# Which changes improve a nanobody against S-(hydroxymethyl)glutathione synthase?

The target is S-(hydroxymethyl)glutathione synthase from Pseudoroseomonas cervicalis.

Target sequence: MLTGGCHCGAIRYRAEGRPSHPTLCHCTDCRRSSGAPVVAWFTVATKGFHLLRGAMRYYESSPGVQRGFCDACGCSLSWGQRDGAEIDIATASLDAPEAVPPQDHTWFGSRLPWMQPGDALPRHARERGKGLAE

Starting nanobody, numbered sequentially along the chain: QVKLQESGGGLVQPGESLTLSCAVSVRINDNFFFGWYRQAPGKQREMVASINGDGILYYLDSVKGRFTVSRDNTKNTVKLQMNSLKPEDTAIYYCNALLILGITAEEYWGQGTQVTVSS

Computed backbone of the complex, before any changes:
């Protein structure tokens, strides 16, 4: 069981179940939504994600896709399909983010050229299963 | 230290109702999240209902419309009303609390109470 929240504490959550697909996402949408060069995500079943305090505000970033954030402090927290069975959670919003290290890079083909990871993790040009980037 | 004590379990016939109660050993407030979990033999523990400090409710799809969770901060109790019980609701039911402490939280579990719905 994992807990986390936004920067200001207005939103607190628990994430239950085995986290899956922990990744470093380099996609343009993640970069623009967070203002960061890369975002770490992990996935849980939506039924295992519970708000302990507060409510997220959502931005529909593409048809049927919503990004959850705290409207008090701006912290980006989630990504997912509207009514989807899974939800991605920003790893850095965990109370103990070291518990869920990324296992690969996604959308590496969109990587900023000055972002040169020093790890040996698999590098997918887009989502998983769409070819590896060099 | 927060202690949770469940009561109200038992053996019932299909279609009957039970009310589970969870007594909380400290004064409860909006920093508490409460959940009811159940675990049937050979299955993983699952959250069936919860209520957060803002009054936001969650229900597992299979119990929606049959189960109602509530909290009474003045009586330091959390309740689960279970109506139209089915044999598949048979499980040990646990009260769970998370106390929010800023950027951390403390989790507490009750000992569990058995609910058996005859087949």
């Amino acid at each position: 069981m994992l807990t986390g929240g936004c920067h200001c504490g207005a939103i607190r959550y628990r994430a239950e179940g085995r986290p899956s697909h922990p990744t470093l996402c380099h996609c343009t949408d993640c970069r623009r939504s967070s203002g960061a060069p890369v975002v770490a995500w992990f996935t849980v079943a939506t039924k295992g994600f519970h708000l302990l305090r507060g409510a997220m505000r959502y931005y529909e970033s593409s048809p049927g896709v919503q990004r959850g954030f705290c409207d008090a402090c701006g912290c980006s927290l989630s990504w997912g399909q509207r009514d989807g069975a899974e939800i991605d959670i920003a790893t850095a919003s965990l109370d103990a983010p070291e518990a869920v290290p990324p296992q690969d890079h996604t959308w590496f083909g969109s990587r900023l050229p000055w972002m040169q990871p020093g790890d040996a993790l698999p590098r997918h040009a887009r989502e998983r299963g769409k070819g590896l980037a060099e | 230290q927060v202690k949770l004590q469940e009561s109200g379990g038992g053996l019932v016939q299909p279609g009957e109702s039970l009310t589970l109660s969870c007594a909380v050993s400290v004064r409860i407030n909006d920093n508490f999240f409460f959940g009811w979990y159940r675990q049937a033999p050979g299955k993983q523990r699952e959250m069936v209902a919860s209520i957060n400090g803002d009054g936001i409710l969650y229900y597992l799809d299979s119990v929606k419309g049959r189960f109602t969770v509530s909290r009474d901060n003045t009586k330091n109790t959390v309740k689960l009303q279970m109506n139209s019980l089915k044999p598949e609701d048979t499980a040990i039911y646990y009260c769970n609390a998370l106390l929010i402490l800023g950027i951390t939280a403390e989790e507490y579990w009750g000992q569990g109470t058995q609910v058996t719905v005859s087949s």

Every structure and every outcome below is computed, not measured, so experiments could tell a different story.

## 1. Mutant L98I, T104S

Two CDR3 residues change in this mutant: L98I swaps one greasy side chain for another, and T104S trims a small polar one. How does it compare with the starting design?

Result: The mutant is predicted to boost binding and becomes the new running best. Leu98 lies against the target's Met1, Arg14 and Leu52; Ile98 keeps Arg14 and Leu52 but lets go of Met1. Thr104 makes a backbone hydrogen bond to the target's Arg12, while Ser104 only grazes Arg12 and Asp95. The binder's Phe33, Tyr37 and Tyr58 each lose a contact too, so the contacts do not explain the gain.

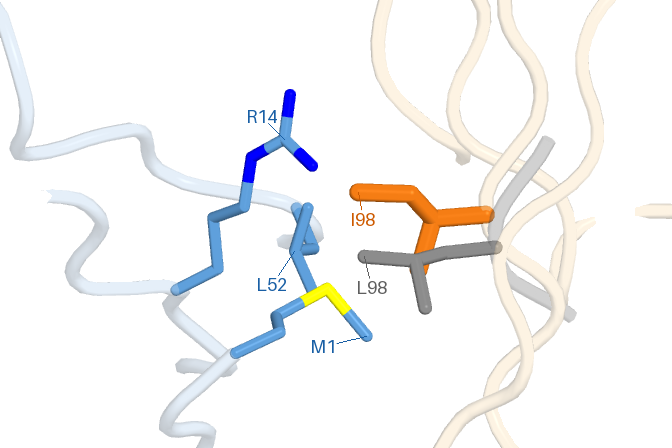
Close-up of L98I, with the old side chain in gray, the new one in orange and the target's Met1, Arg14 and Leu52 in blue. Dashes in these pictures mark polar contacts in a single prediction; the text follows the consensus of the predictions, so the two can differ.

## 2. Mutant D30W, E107W

This mutant places a tryptophan in CDR1 with D30W and another in CDR3 with E107W. Does the running best gain from two large aromatic side chains?

Result: No, the mutant is predicted to be very harmful, and the running best stays. Asp30 does little more than brush the target's Arg53. Glu107 does more: it rests on the target's Met1 and forms a salt bridge with Arg14. The mutant's own pose is too uncertain to read contacts from. A likely reason is that uncharged tryptophan cannot replace the salt bridge, though the two changes are not separated.

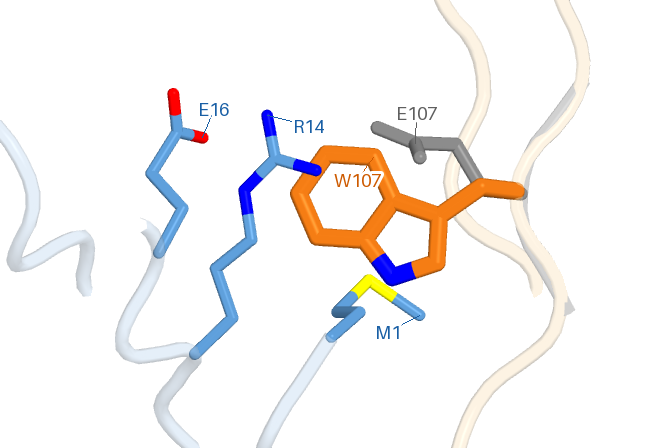
Close-up of E107W, laid onto the earlier design's pose, with the target's Met1, Arg14 and Glu16.

## 3. Mutant G55D, I103Y

Here G55D adds a negative charge in CDR2, and I103Y replaces a greasy CDR3 side chain with an aromatic one that also carries a hydroxyl. What happens to the ranking?

Result: The mutant ranks higher than the running best and takes its place. Neither Gly55 nor Asp55 has a lasting contact with the target. Ile103 lies at the edge of the target's Arg12 and Asp95, and Tyr103 touches the same pair just as lightly. The contacts therefore give no reason for the predicted gain, and the credit belongs to the pair.

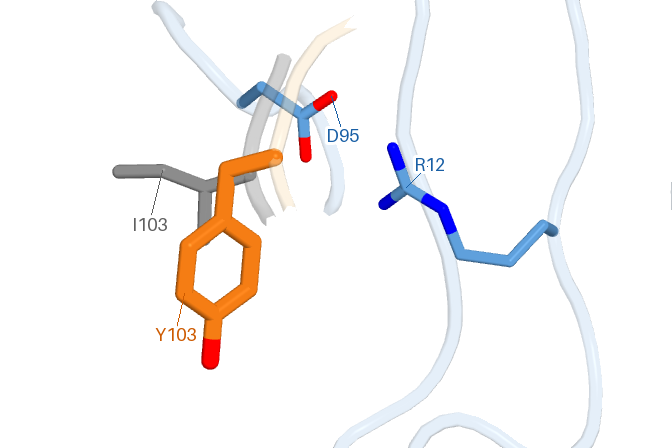
Close-up of I103Y, with the target's Arg12 and Asp95.

## 4. Mutant F33W, A105S

F33W enlarges an aromatic side chain in CDR1, and A105S adds a hydroxyl in CDR3. Is there an advantage over the running best?

Result: The pair is predicted to be harmless, with a ranking about level, so the running best is kept. Phe33 packs against the target's His50 and Leu52; Trp33 holds on to Leu52 but exchanges His50 for Arg14. Ala105 only skims Met1 and Thr3 of the target, whereas Ser105 packs on Thr3 and hydrogen-bonds to Arg12. One aromatic ring probably does much the same job as the other at position 33.

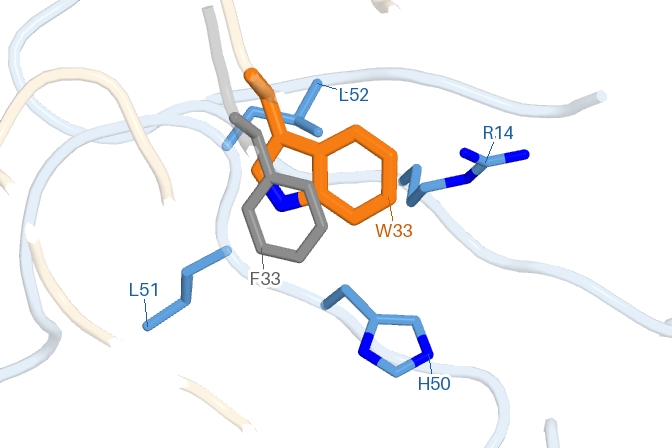
Close-up of F33W, with the target's Arg14, His50, Leu51 and Leu52.

## 5. Mutant D30G, I98L

D30G strips the side chain from a CDR1 residue, and I98L puts leucine back at a CDR3 position where the running best has isoleucine. How does the mutant fare?

Result: It ranks far lower, and nothing is carried forward. Asp30 has only a glancing contact with the target's Arg53, while Ile98 packs on Arg14 and Leu52. No dependable pose emerges for the mutant, so its new contacts are unknown. Leucine and isoleucine are equally greasy and differ mainly in shape, which may matter here, but the loss of Asp30 could also contribute.

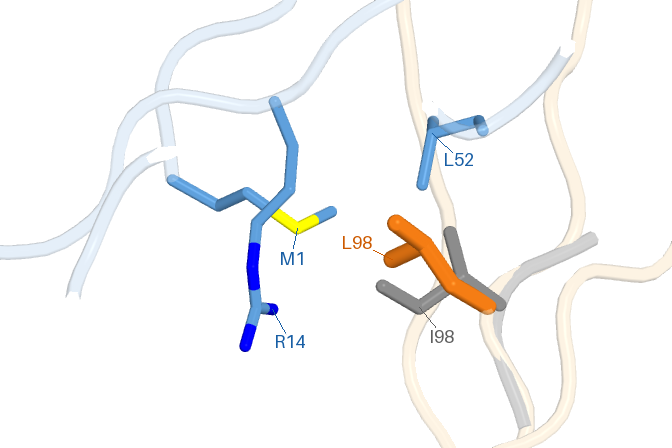
Close-up of I98L, laid onto the earlier design's pose, with the target's Met1, Arg14 and Leu52.

## 6. Mutant D30N, I100G

This mutant neutralizes a CDR1 charge with D30N and removes a greasy CDR3 side chain with I100G. Can the running best afford both?

Result: Apparently not: the mutant is predicted to diminish binding strongly, and the running best stands. Ile100 packs on the target's Arg12, Leu52 and Arg53, and Gly100 has no steady contact at all. The neighboring Leu101 partly fills in, reaching Leu52 and Arg53 and making a backbone hydrogen bond to Arg12. Asn30 also gains a backbone hydrogen bond to Arg53. The missing greasy side chain is the likeliest cause, since glycine has nothing to pack with.

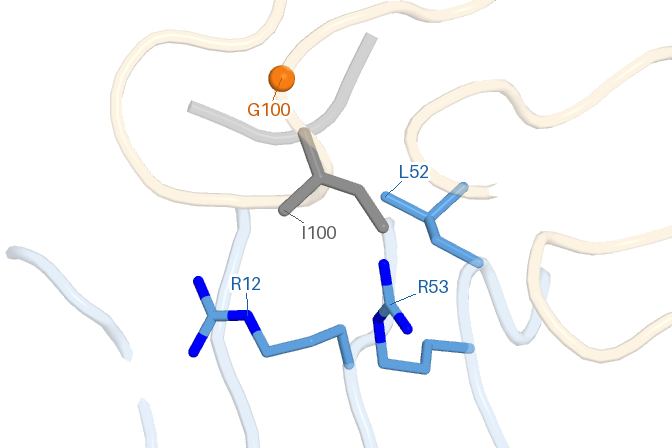
Close-up of I100G, with the target's Arg12, Leu52 and Arg53.

## 7. Mutant N31D, F33A, N52D

Three changes come together: N31D and F33A in CDR1, and N52D in CDR2. Two add negative charge, and one cuts a large aromatic side chain down to a methyl group. Where does the mutant rank?

Result: It ranks about level with the running best, which is kept. Asn31 hydrogen-bonds to the target's Arg53, and Asp31 turns that into a salt bridge. Phe33 packs on His50 and Leu52, but Ala33 reaches only Leu52. Asn52 packs on Leu52 and hydrogen-bonds to the backbone of Leu51 and Gly54; Asp52 keeps the packing alone. Elsewhere the binder's Tyr58 gains His50, and Glu107 loses its salt bridge with Arg14. The new charge pairing at Arg53 may offset some of the losses.

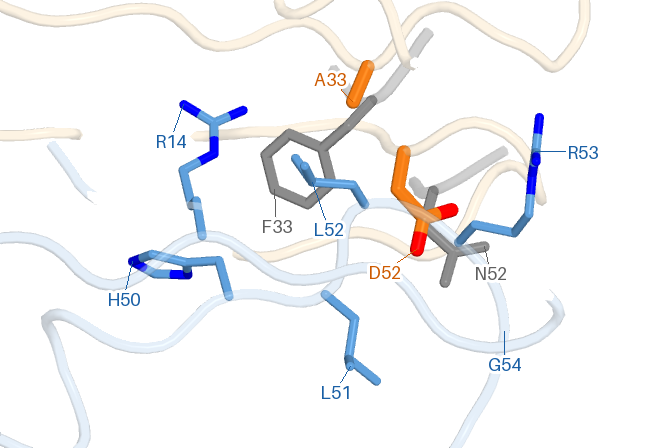
Close-up of N52D and F33A, with the target's Arg14, His50, Leu51, Leu52, Arg53 and Gly54.

## 8. Mutant D54S, I98D, E107Y

This mutant combines D54S in CDR2 with I98D and E107Y in CDR3, so charge leaves two positions and arrives at a third. Does the new arrangement suit the target?

Result: The mutant is predicted to be very harmful, and the running best remains. Asp54 hydrogen-bonds to the backbone of the target's Gly54, Ile98 packs on Arg14 and Leu52, and Glu107 packs on Met1 and pairs with Arg14, despite lying near the like-charged Glu16. The mutant has no pose firm enough to show what replaces these. Moving the charge away from position 107 may be part of the problem, but the three changes cannot be told apart.

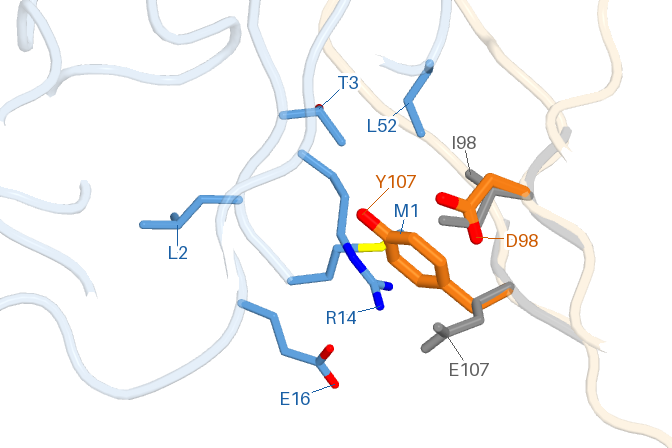
Close-up of E107Y and I98D, laid onto the earlier design's pose, with the target's Met1, Arg14, Glu16 and Leu52 among the residues drawn.

## 9. Mutant I56G, E106M

I56G removes a greasy side chain from CDR2, and E106M replaces a charged CDR3 side chain with a greasy one. Do these positions matter to the running best?

Result: Together the changes are predicted to be harmless; the ranking hardly moves, and the running best is kept. Ile56 packs on the target's Gly54 and Ala55, and Gly56 gives that up. Glu106 and Met106 both make only slight contact with Met1. The likely reading is that Ile56's packing adds little, because it covers only small residues.

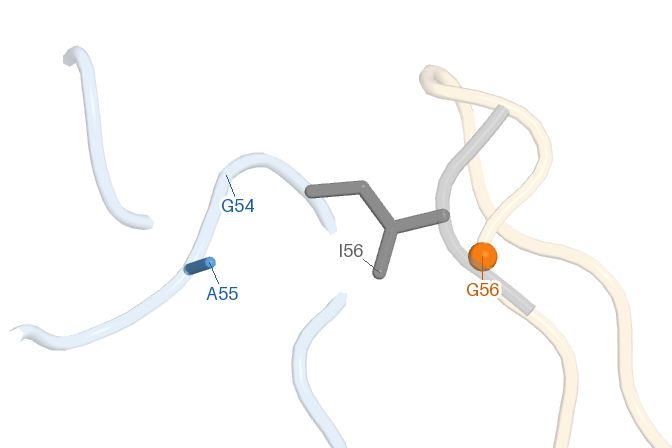
Close-up of I56G, with the target's Gly54 and Ala55.

## 10. Mutant N52T, Y103D

N52T exchanges one small polar side chain for another in CDR2, while Y103D swaps an aromatic CDR3 residue for a charged one. Does the mutant keep pace?

Result: The mutant ranks lower, by a clear but not extreme margin, and is set aside. Asn52 packs on the target's Leu52 and hydrogen-bonds to the backbone of Leu51 and Gly54; Thr52 packs on Leu52 and Arg53 without those bonds. The binder's Gly53 also loses a backbone pairing with Leu52, and Phe33 loses His50. Asp103 touches Arg12 and Asp95 as faintly as Tyr103 does. Lost polar contacts may contribute, but N52D loses the same side-chain bonds in a mutant that holds level, so they are not a full explanation.

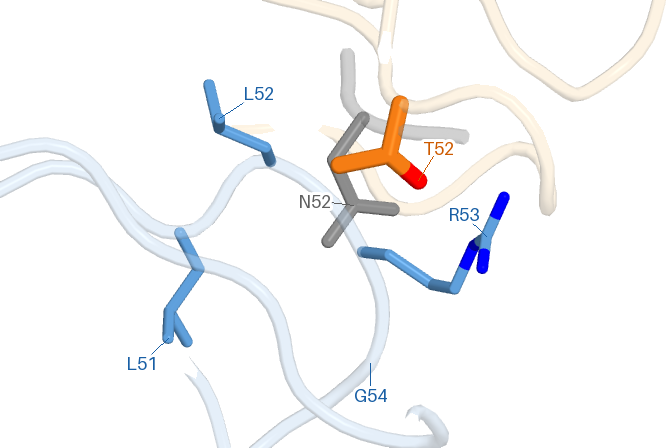
Close-up of N52T, with the target's Leu51, Leu52, Arg53 and Gly54.

## 11. Mutant N31W, G53P, I100M

A bulky aromatic enters CDR1 with N31W, a rigid residue enters CDR2 with G53P, and I100M makes a greasy CDR3 side chain longer and more flexible. What is the combined effect?

Result: The combination ranks far lower, and the running best holds. Asn31's hydrogen bond to the target's Arg53 shrinks to a faint touch from Trp31. Gly53's backbone pairing with Leu52 is gone in Pro53, and the binder's Asn52 loses its bond to the backbone of Leu51. Met100, by contrast, packs on the same Arg12, Leu52 and Arg53 as Ile100. Replacing a small polar residue with a large greasy one beside an arginine is a plausible cause, though not an isolated one.

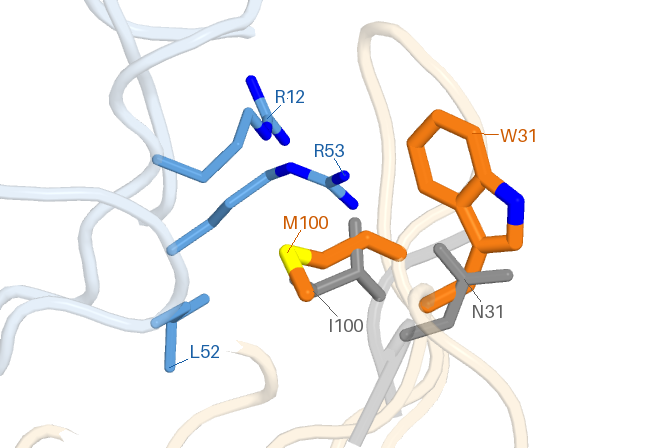
Close-up of I100M and N31W, with the target's Arg12, Leu52 and Arg53.

## 12. Mutant N52E, Y103Q

N52E puts a longer, charged side chain into CDR2, and Y103Q trades an aromatic CDR3 residue for a polar one. Is the running best improved?

Result: It is not; the mutant is predicted to diminish binding by a large margin. Asn52 offers packing on the target's Leu52 and hydrogen bonds to the backbone of Leu51 and Gly54, and Tyr103 lightly meets Arg12 and Asp95. What the new residues do is unclear, as the predicted pose is unreliable. Glutamate's extra length may be a poor fit, given that the shorter aspartate appears at position 52 in a mutant that holds level.

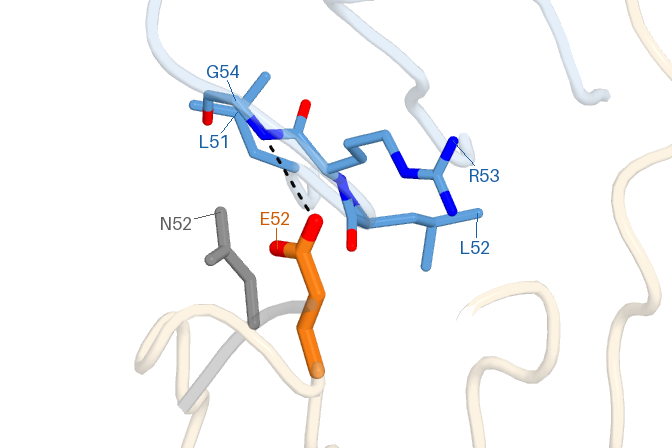
Close-up of N52E, with the target's Leu51, Leu52, Arg53 and Gly54.

## 13. Mutant F33E, G53S, Y103R

This mutant carries F33E in CDR1, G53S in CDR2 and Y103R in CDR3, so two aromatic side chains give way to charged ones. How does the target respond?

Result: The mutant is predicted to be very harmful and is not carried forward. Phe33 packs on the target's His50 and Leu52, Gly53 pairs with Leu52 backbone to backbone, and Tyr103 sits lightly by Arg12 and Asp95. The replacements cannot be placed with confidence. A charged glutamate is probably a poor partner for greasy Leu52, but any of the three changes could be to blame.

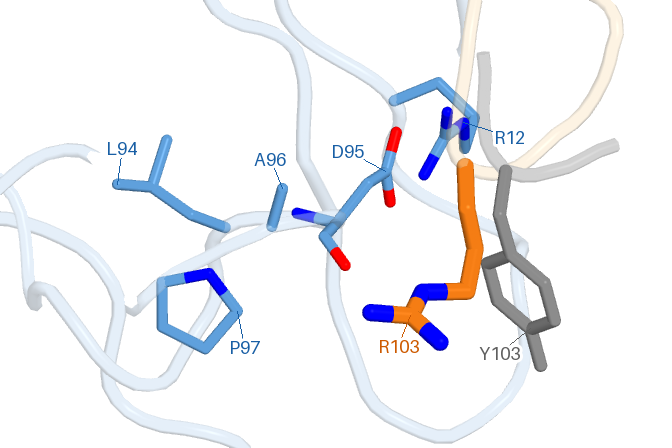
Close-up of Y103R, laid onto the earlier design's pose, with the target's Arg12 and Asp95 among the residues drawn.

## 14. Mutant S104P, E107Q

Both changes fall in CDR3: S104P introduces a rigid residue, and E107Q removes a charge while nearly preserving size. Does the running best tolerate them?

Result: The pair ranks far lower, so the running best is unchanged. Ser104 lightly touches the target's Thr3, Arg12 and Asp95; Pro104 misses Arg12. Gln107 still packs on Met1, but a hydrogen bond to Arg14 stands in for Glu107's salt bridge. The contact with His50 passes from the binder's Phe33 to Tyr58. Either the stiffer loop or the missing charge could account for the drop.

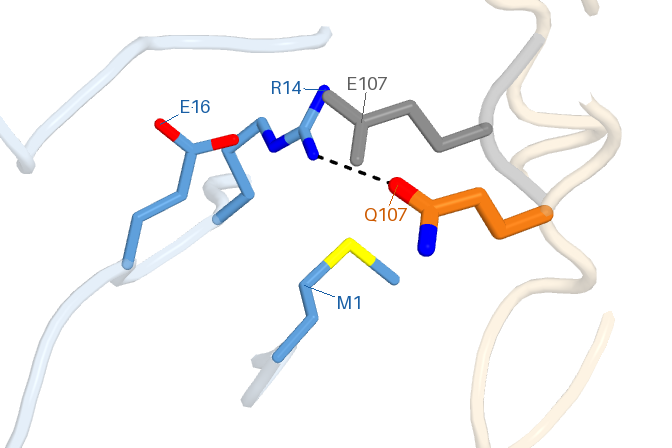
Close-up of E107Q, with the target's Met1, Arg14 and Glu16.

## 15. Mutant I98L, S104T

I98L and S104T return two CDR3 positions to their starting residues, while Asp55 and Tyr103 stay in place. Does the older pair work in the newer setting?

Result: The mutant is predicted to be very harmful, and the running best keeps Ile98 and Ser104. Ile98 packs on the target's Arg14 and Leu52, and Ser104 has only weak contact with Thr3, Arg12 and Asp95. With no trustworthy pose for the mutant, the contacts cannot explain such a large drop between such similar side chains. The result does agree with the first mutant in favoring isoleucine and serine as a pair.

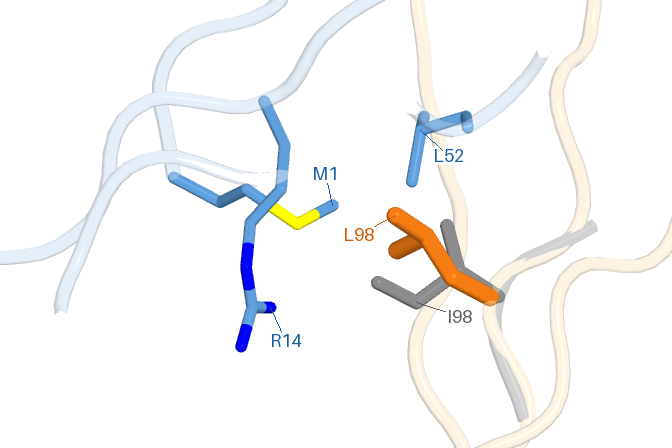
Close-up of I98L, laid onto the earlier design's pose, with the target's Met1, Arg14 and Leu52.

## 16. Mutant N52F, Y103S

N52F brings a large aromatic side chain into CDR2, and Y103S takes one out of CDR3. Is that a useful trade?

Result: The trade is predicted to diminish binding severely, and the running best stays. Asn52 packs on the target's Leu52 and hydrogen-bonds to the backbone of Leu51 and Gly54, while Tyr103 makes light contact with Arg12 and Asp95. The mutant's pose is not secure enough to show its contacts. Phenylalanine is bulky and cannot form asparagine's hydrogen bonds, which may hurt, but the loss of Tyr103 is mixed in.

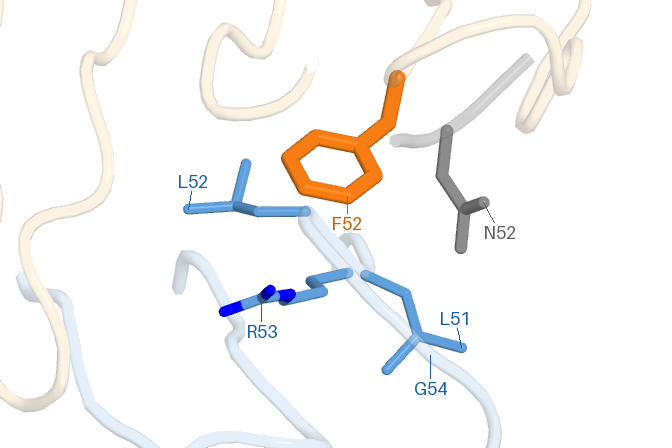
Close-up of N52F, with the target's Leu51, Leu52, Arg53 and Gly54.

## 17. Mutant D30N, D54E, L57M

D30N neutralizes a CDR1 charge, D54E lengthens an acidic CDR2 side chain, and L57M swaps one greasy CDR2 residue for another. Where does this mutant stand?

Result: It ranks higher than the running best and replaces it. Glu54 preserves Asp54's hydrogen bond to the backbone of the target's Gly54. Asp30's slight touch on Arg53 disappears with Asn30, and position 57 has no steady contact before or after. The binder's Asn52 and Gly53 even lose hydrogen bonds to the backbone of Leu51 and Leu52. The contacts leave the predicted gain unexplained, and it belongs to the three changes together.

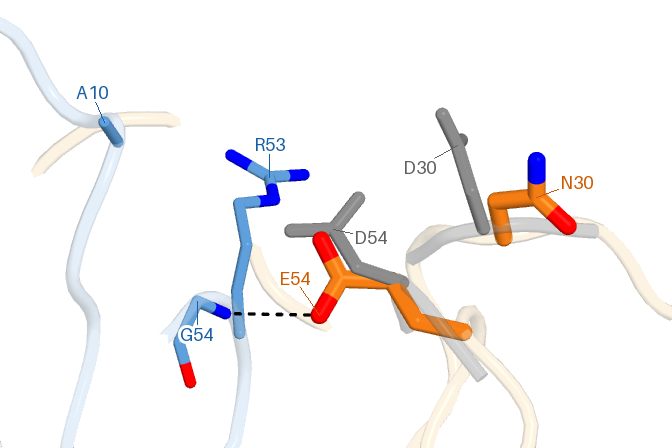
Close-up of D54E and D30N, with the target's Ala10, Arg53 and Gly54.

## 18. Mutant F33L, E107I

F33L replaces an aromatic CDR1 side chain with a smaller greasy one, and E107I replaces a charged CDR3 side chain with a greasy one. Does the running best benefit?

Result: The mutant is predicted to be very harmful, and the running best stands. Phe33 packs on the target's His50 and Leu52, and Glu107 packs on Met1 and forms a salt bridge with Arg14. The mutant gives no clear pose to compare. Isoleucine cannot pair with an arginine's charge, which is a likely cause, although F33L may add to it.

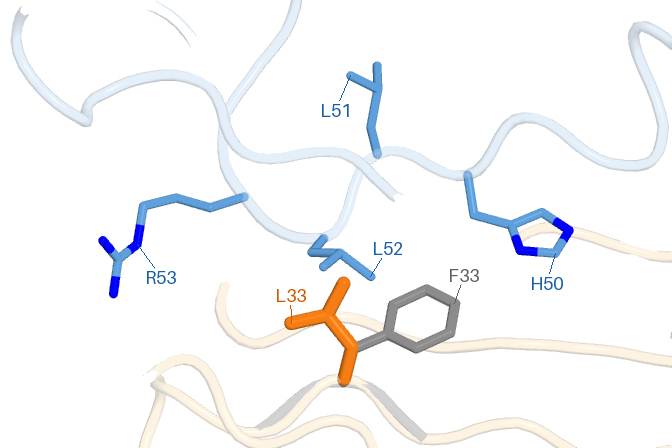
Close-up of F33L, laid onto the earlier design's pose, with the target's His50, Leu51, Leu52 and Arg53.

## The overall best

The best design is the mutant carrying D30N, D54E and L57M on top of L98I, T104S, G55D and I103Y. It is predicted to rank far higher than the starting design, with moderate confidence in its modelled interface.

Best design: QVKLQESGGGLVQPGESLTLSCAVSVRINNNFFFGWYRQAPGKQREMVASINGEDIMYYLDSVKGRFTVSRDNTKNTVKLQMNSLKPEDTAIYYCNAILILGYSAEEYWGQGTQVTVSS

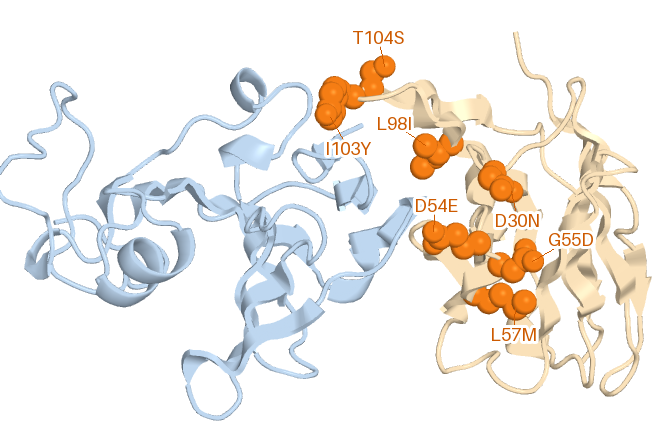
The whole final complex, with the target in pale blue, the binder in pale orange and the side chains that differ from the start as orange spheres.

## What this target wants from a binder

The target offers three arginines, Arg12, Arg14 and Arg53, around greasy Leu52, with Met1 and His50 nearby. The predictions favor acidic or polar side chains for the arginines and compact greasy ones for Leu52.

In CDR3, glutamate at 107 looks most valuable: it pairs with Arg14, and all four mutants that replace it fall far behind, though always with other changes present. Isoleucine suits 98; leucine there accompanies two large drops, yet the start also carries it. Isoleucine suits 100 as well, where glycine loses the packing; methionine keeps it, so its poor showing may come from its companions. Tyrosine at 103 and serine at 104 are the safest choices, with proline at 104 best avoided.

In CDR1, position 31 calls for a small polar or acidic residue facing Arg53, not tryptophan. Position 33 accepts phenylalanine, tryptophan and, in one mixed mutant, alanine; glutamate and leucine appear only in poor combinations.

In CDR2, position 52 favors asparagine, with aspartate tolerated in company; threonine, glutamate and phenylalanine all appear in lower-ranked mutants, each alongside a change at Tyr103. An acidic residue at 54 keeps the bond to Gly54's backbone. Positions 56 and 106 look more forgiving.